# Minibinder interface with a RimJ/RimL family N-acetyltransferase

The target was a RimJ/RimL family protein N-acetyltransferase from Eubacteriales.

Target sequence: MLRLRPFKPCDAQCVAQWCKDKDVYNKWGGMLIGEFPLSADDINKVYFEKNGHCEEPDNFYPMVAFDESGVVGHFIMRYIHGDNRVLRFGWVIVDNTKRGKRIGQNMLSLGLKYAFEILGVAEVTIGVFENNIPARKCYTSIGFHESPNIPAHMSEVDGEQWNTLELIITKEEFEKE

Starting binder: MMKLKDLFGKPVFPDDEDAELLEEPKVVGKGKRVKAYIVKYRDKDGNEKELFIIRIRPPDEED

This is the structural model for those sequences.
Amino acid sequence: MLRLRPFKPCDAQCVAQWCKDKDVYNKWGGMLIGEFPLSADDINKVYFEKNGHCEEPDNFYPMVAFDESGVVGHFIMRYIHGDNRVLRFGWVIVDNTKRGKRIGQNMLSLGLKYAFEILGVAEVTIGVFENNIPARKCYTSIGFHESPNIPAHMSEVDGEQWNTLELIITKEEFEKE
Amino acid sequence: MMKLKDLFGKPVFPDDEDAELLEEPKVVGKGKRVKAYIVKYRDKDGNEKELFIIRIRPPDEED
């Protein structure tokens, strides 16, 4: 059975291992964490010494997904600045050696249930690079769609300009499924 | 008393798999399809640890 728990410093080695592919590192946004190839120490420094680059204290909630085989995925949650009704998912990555097992879909679906049914938020947002087709398919399959309120925006990745789509799901849309 | 390996399996906690829970898991959040709870145990070094866990709640599950 898949479960979520808070990310611990010992989990960083899993994320570093999943990011050993340069394309995965770029699409994850690894340049905001450290130079390729990322180390566990690079990740832990940002998460625990730099507050995950969050301005607000106590607003960075890194999580892992695990089952009987071990840790299989990671994502973070944070409230949008000044608005505890809107939760953002980010830093989504899964063990890519388990392709076809729907780990990303199941992990984020459980995250949505927690966000809407326990935290009681009104909306959940997530960003994704336009060129990250697998992640876009994963997010749309669980009910995310392009935000009418947050426009797409450009980011520099590896010397190139990549477009980031902003996706959303509302509590009302989640409850209709 | 329940052990960590009874909740999560051996691969997740290989060093502490036989650790006994210090108390019954405490439910700290419950939704229609999701449950959150805290597990307390003593690790192999004697330190008390807490785990915050989120899982699916089946439709037919009782409290």

All structures and binding outcomes here were computed, and none was measured experimentally.

## The loop beside the target helix

Trial 1 made R33M+L51F in the starting design, the first reference. Binder Arg33 lay against target Lys113, Glu117 and Phe174, holding Glu117 by a salt bridge and a backbone hydrogen bond, while binder Leu51 grazed target Lys8. Once the pair was introduced, the predicted interaction weakened greatly. Met33 kept everything but the salt bridge, Phe51 brushed target Arg5, and binder Phe52 gained contact with target Met63. The lost charge pair was a plausible cause, though L51F may have contributed.

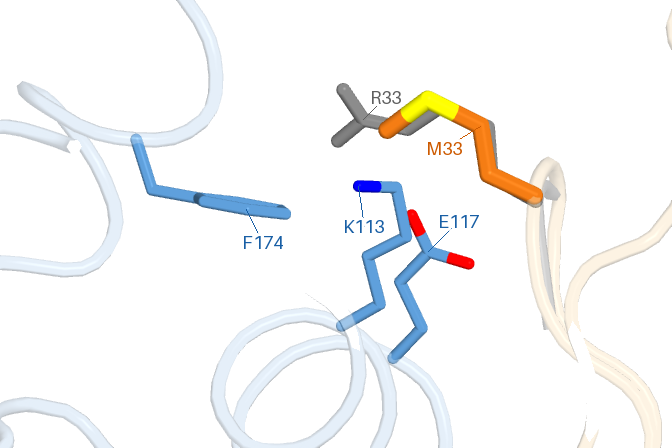
R33M beside target Lys113, Glu117 and Phe174, with the old side chain gray, the new one orange and target residues blue. Dashes in these pictures mark polar contacts in a single prediction; the text goes by what most predictions agree on, which may be fewer bonds.

Trial 2, K30Y+G31N, replaced two binder residues that only skimmed target Glu117 and Ile118. Predicted binding was greatly diminished, and the variant had no reliable placement. Such faint contacts did not explain this, although glycine may have allowed a loop shape that asparagine could not.

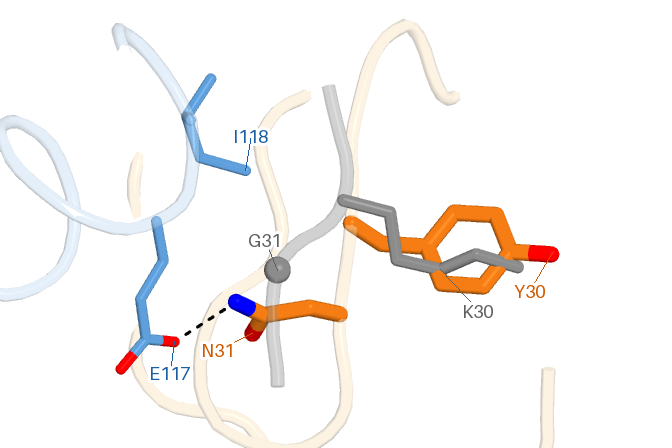
K30Y+G31N near target Glu117 and Ile118.

## The paired strand and its neighbors

Trial 3 was L7M+I54V. Binder Leu7 grazed target Arg3. Binder Ile54 made a main-chain hydrogen bond with target Leu4 and nestled against Leu4, Leu110 and Tyr114. The modelled interaction suffered badly, leaving the binding mode uncertain. Valine, one carbon shorter, may have underfilled this hydrophobic patch, but its effect could not be separated from that of L7M.

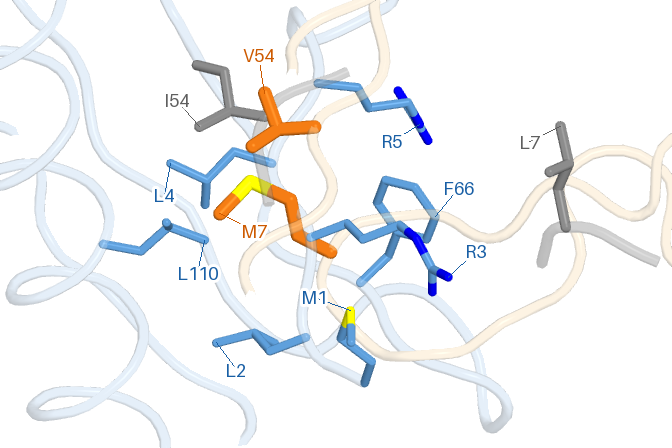
L7M+I54V overlaid on the reference pose, with target Arg3, Leu4 and Leu110.

Trial 4, F8L+I54M, changed the same strand position along with binder Phe8, which rested on target Arg3 and Phe66. The variant was predicted to associate far less readily than the reference, and no dependable complex emerged. Methionine lacks the β-branching that suits isoleucine to a strand, and leucine lacks an aromatic face, so either loss could have mattered.

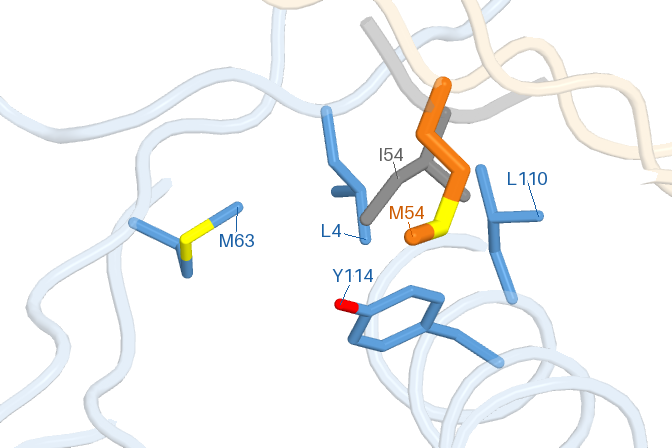
I54M overlaid on the reference pose, with target Leu4, Met63, Leu110 and Tyr114.

Trial 5 was K32T+I56Y. Binder Lys32 made a backbone hydrogen bond to target Glu117, and binder Ile56 lay against target Leu110 and Lys113. Computation placed the variant far below the reference, without a trustworthy pose. Tyrosine may have been too bulky against the target helix, or threonine may have strained the binder loop.

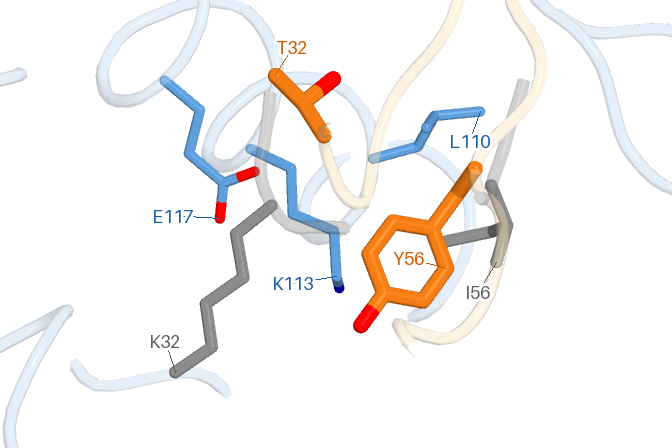
K32T+I56Y overlaid on the reference pose, with target Leu110, Lys113 and Glu117.

Trial 6, D15S+I54L, altered binder Asp15, which had no consistent target contact, and binder Ile54 on the Leu4 patch of the target. With these mutations, the predicted interaction weakened sharply, and the binder's position was again unresolved. Three conservative replacements of Ile54 had now fared alike, suggesting that its exact shape mattered, although each came with a second mutation.

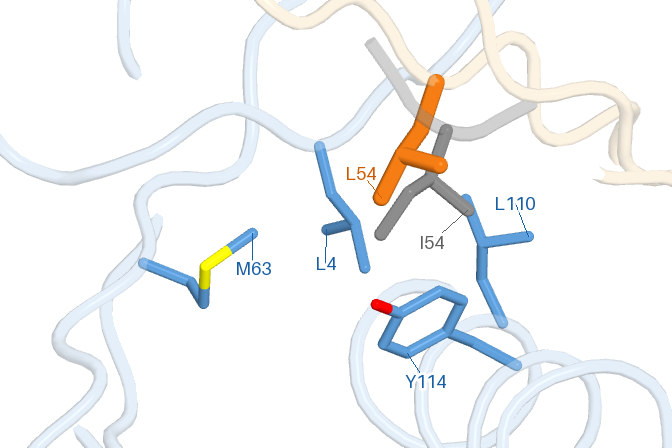
I54L overlaid on the reference pose, with target Leu4, Met63, Leu110 and Tyr114.

## The Phe66 surface and the helix face

Trial 7 was V12W+G31E. Binder Val12 touched target Phe66, and binder Gly31 sat just within reach of target Glu117 and Ile118. Expected binding was much diminished, with no credible arrangement of the complex. Tryptophan may have crowded Phe66, while glutamate both removed the flexible glycine and probably brought a negative charge near Glu117.

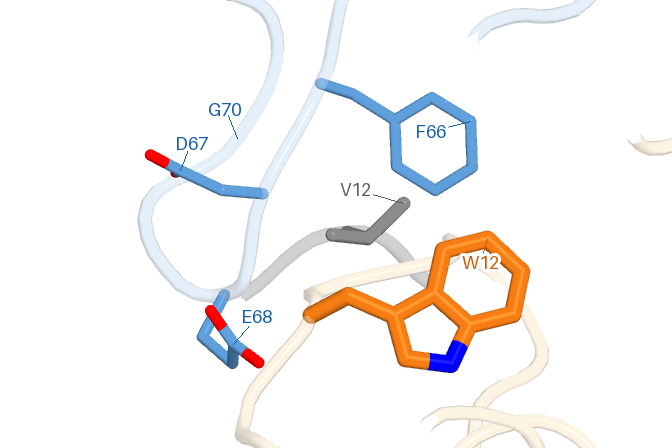
V12W overlaid on the reference pose, with target Phe66, Asp67 and Glu68.

Trial 8 made the single mutation K35N, at a binder strand position that grazed target Ile118. The predicted interaction suffered. Asn35 still brushed Ile118, but neighboring binder Val34 lost contact with target Tyr114. Asparagine is a poor strand former and may have shifted that neighbor.

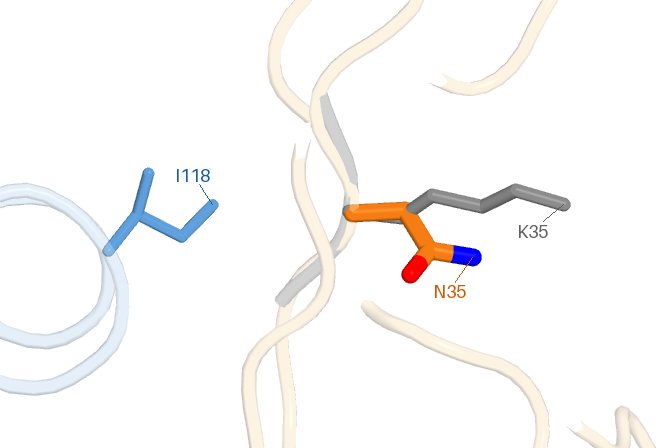
K35N next to target Ile118.

Trial 9 was K30F+V34Q. Binder Lys30 made only glancing contact with target Glu117 and Ile118, whereas binder Val34 sat among target Lys113, Tyr114, Glu117 and Ile118. The variant was expected to associate much less readily than the reference and could not be placed with confidence. A longer, polar glutamine probably fitted this snug site poorly, though the aromatic residue at binder position 30 was also suspect, as in trial 2.

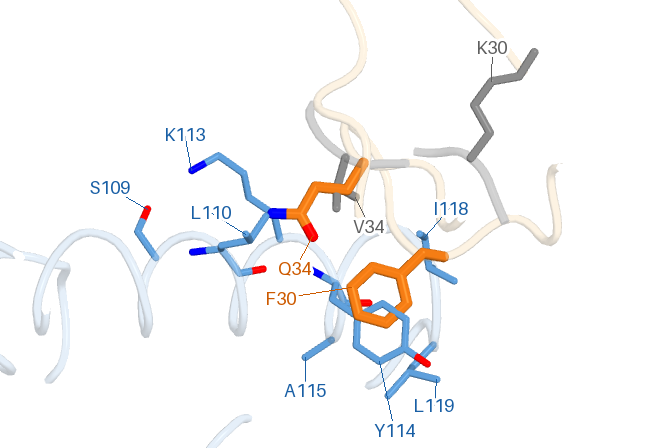
K30F+V34Q overlaid on the reference pose, with target Lys113, Tyr114 and Ile118.

## The target's N-terminal segment

Trial 10 made R55E alone, where binder Arg55 had leaned on target Met1. The prediction put this variant above the reference. Glu55 kept the Met1 contact and added packing and a salt bridge with target Arg3. The charge reversal likely turned an unfavorable pairing of arginines into an attraction. R55E was carried forward in the new reference.

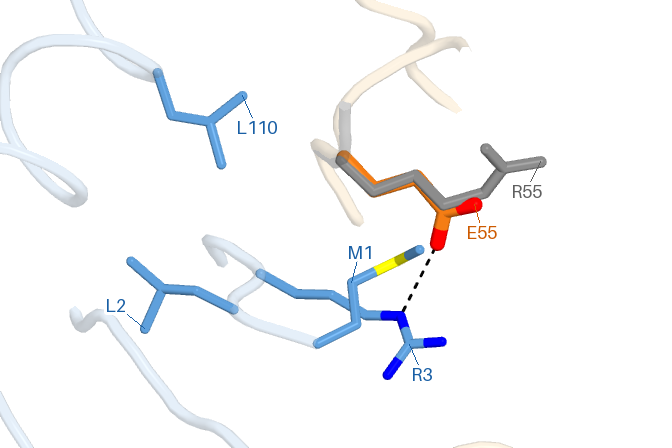
R55E with target Met1, Leu2, Arg3 and Leu110.

Trial 11 was K10Y+I56L. In the reference, binder Lys10 touched target Ser69 and binder Ile56 touched target Lys113. Once both mutations were in place, the modelled interaction strengthened. Tyr10 hydrogen-bonded to target Arg3 and the Met1 backbone, and lay along target Phe66, Asp67 and Glu68. Leu56 reached target Leu110 as well as Lys113. Two contacts disappeared, binder Phe8 with target Phe66 and binder Val12 with target Arg5. Tyrosine's combination of ring and hydroxyl offered an attractive explanation, but neither mutation was tested alone. Both joined the reference.

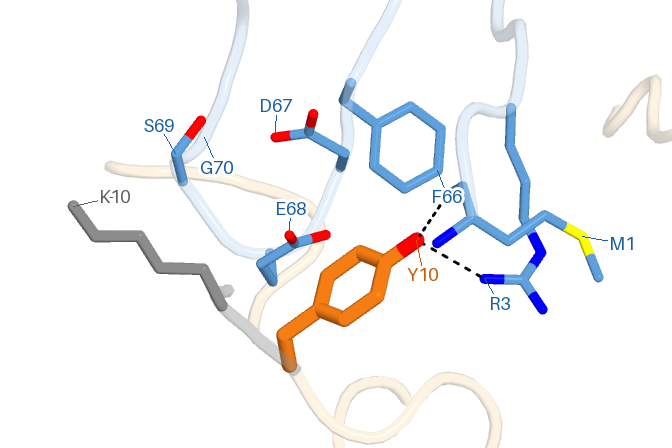
K10Y with target Met1, Arg3, Phe66, Asp67 and Glu68.

Trial 12, F8L+E55L, changed two binder residues that met target Arg3: Phe8 by packing, and Glu55 by packing and a salt bridge. Predicted binding was strongly diminished. Leu55 still touched target Met1 and Arg3 but could not pair charges, and Leu8 contacted target Phe66 instead of Arg3. Binder Tyr10 also lost both hydrogen bonds and its contact with Phe66. The binder residues around target Arg3 therefore seemed to depend on one another.

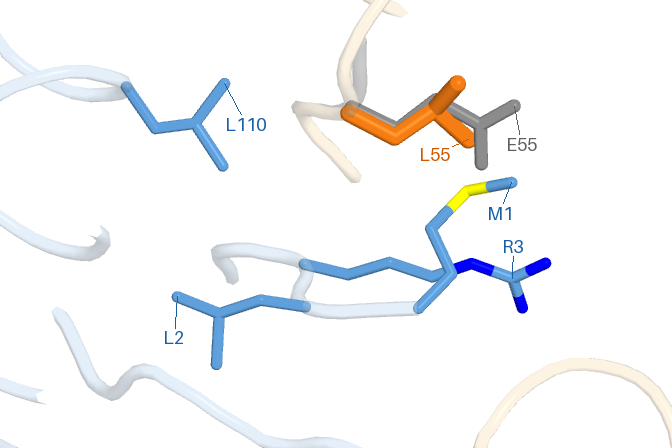
E55L with target Met1, Leu2, Arg3 and Leu110.

## The rim and flanking loops

Trial 13 was K35R+Y41K. Binder Lys35 and Tyr41 lightly brushed target Ile118 and Lys8, respectively. The computed interaction suffered greatly. Arg35 still grazed Ile118, and Lys41 made no lasting target contact. These small changes did not account for the drop, though losing tyrosine might have disturbed the binder's own fold.

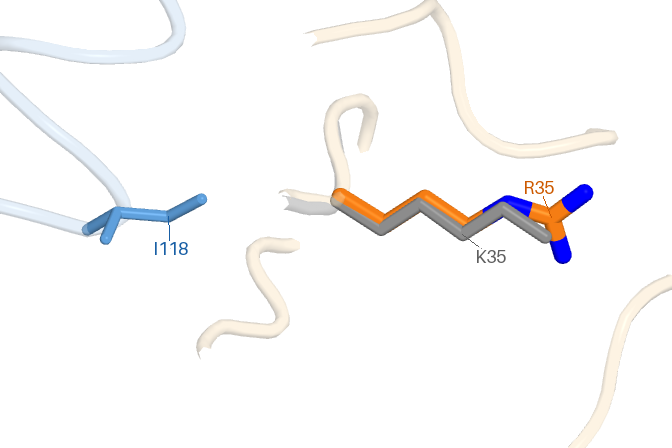
K35R next to target Ile118.

Trial 14, Y10L+K32G, replaced binder Tyr10, with its hydrogen bonds to target Met1 and Arg3 and its packing on target residues 66 to 68, and binder Lys32, whose backbone bonded to target Glu117. The variant was predicted to associate less readily than the reference. Gly32 kept the backbone bond, but Leu10 retained only the contacts with Asp67 and Glu68. Target Phe66 regained binder Phe8 and lost binder Val12. The missing hydrogen bonds were a likely cause, although glycine may also have loosened its loop.

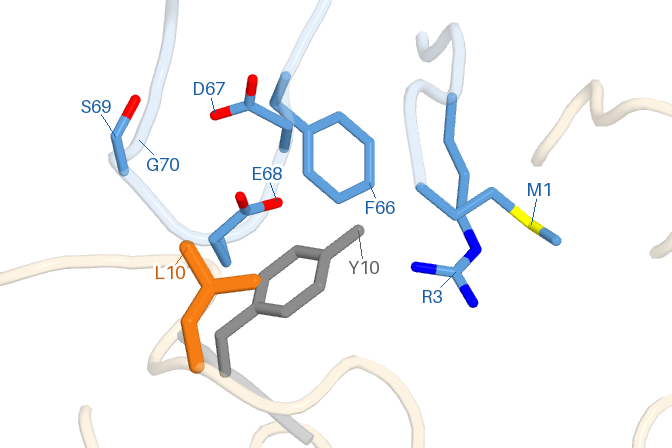
Y10L with target Met1, Arg3, Phe66, Asp67 and Glu68.

Trial 15 was V12P+K32R. Binder Val12 now had a backbone hydrogen bond to target Arg5 and touched target Phe66, while binder Lys32 had its backbone bond to target Glu117. The modelling placed the variant above the reference. Pro12 and Arg32 preserved all these contacts, and binder Phe8 gained a backbone hydrogen bond to target Arg3. Proline may have stiffened the loop in a suitable shape, though Arg32 could have shared the credit. Both mutations were carried forward.

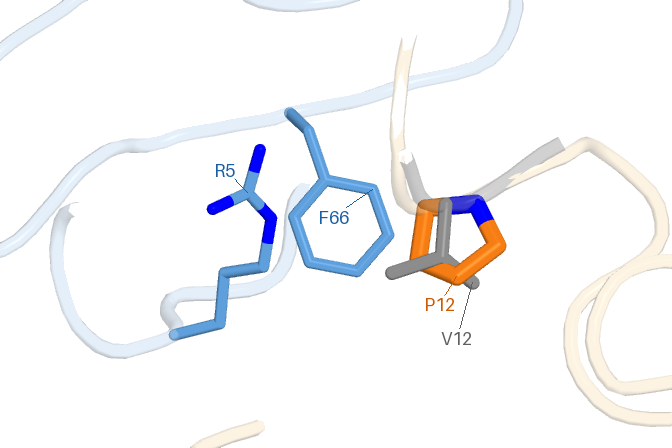
V12P with target Arg5 and Phe66.

Trial 16, P12L+E55Q, changed binder Pro12, which met target Arg5 and Phe66, and binder Glu55, which touched target Met1 and formed the salt bridge with Arg3. With this pair, the predicted interaction weakened. Gln55 kept its packing but offered Arg3 only a neutral hydrogen bond. Leu12 still touched Phe66 but lost the bond to Arg5. Also lost were the backbone bond from binder Phe8 to target Arg3, and the contacts of binder Phe13 and Pro14 with target Arg5 and Cys10, respectively. Both a looser loop and the missing charge could have contributed.

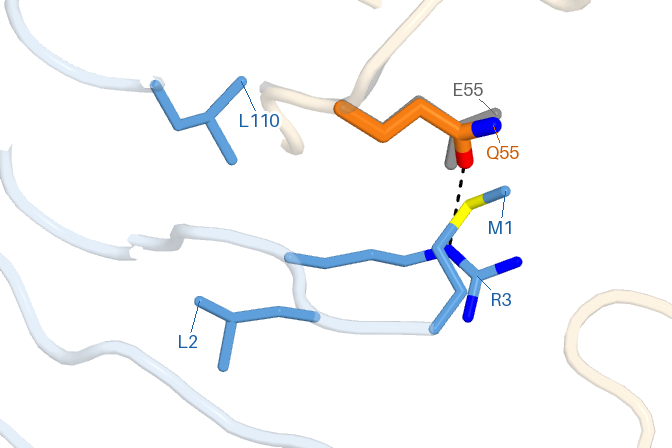
E55Q with target Met1, Leu2, Arg3 and Leu110.

## The complete interface

The best design came from trial 15 and carried K10Y+V12P+K32R+R55E+I56L. It was predicted to bind far better than the starting design, with a confidently modelled interface.

Final binder: MMKLKDLFGYPPFPDDEDAELLEEPKVVGKGRRVKAYIVKYRDKDGNEKELFIIELRPPDEED

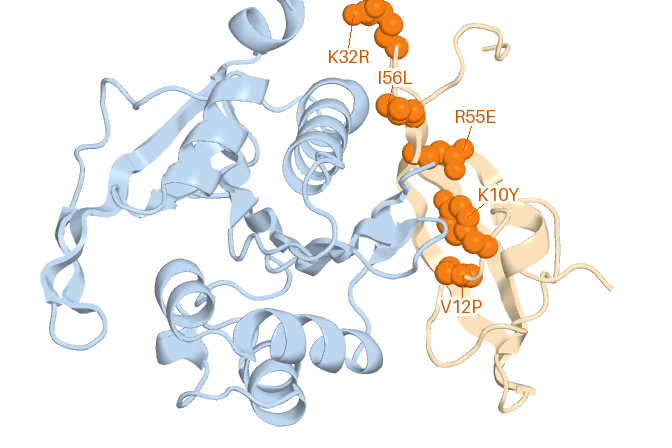
The final complex, with the target pale blue, the binder pale orange and side chains that differ from the start as orange spheres.

The predictions favored a binder strand paired with target Leu4, with Ile54 on the hydrophobic patch of target Leu4, Leu110 and Tyr114. Binder Phe52 and Ile53, which were never varied, flanked this contact, and aliphatic Leu56 met target Leu110 and Lys113. Along the target helix, the favored design kept compact Val34 and a positive Arg33 facing target Glu117. Binder position 32 bonded through its backbone and held arginine in the best design.

Around target Arg3, the predictions favored a negative charge at binder position 55, the only improvement isolated by a single mutation. They also favored aromatic Phe8, a Tyr10 able to both pack and hydrogen-bond, and rigid Pro12 beside target Arg5 and Phe66, although this evidence came from paired mutations.

The computed results argued against replacing binder Ile54 even conservatively, removing either the Arg33 or the Glu55 salt bridge, placing large aromatics at binder positions 12, 30 or 56, or making position 34 polar. Light contact did not make a position safe to change, since every variant that altered binder Lys30, Gly31, Lys35 or Tyr41 was predicted to bind less well.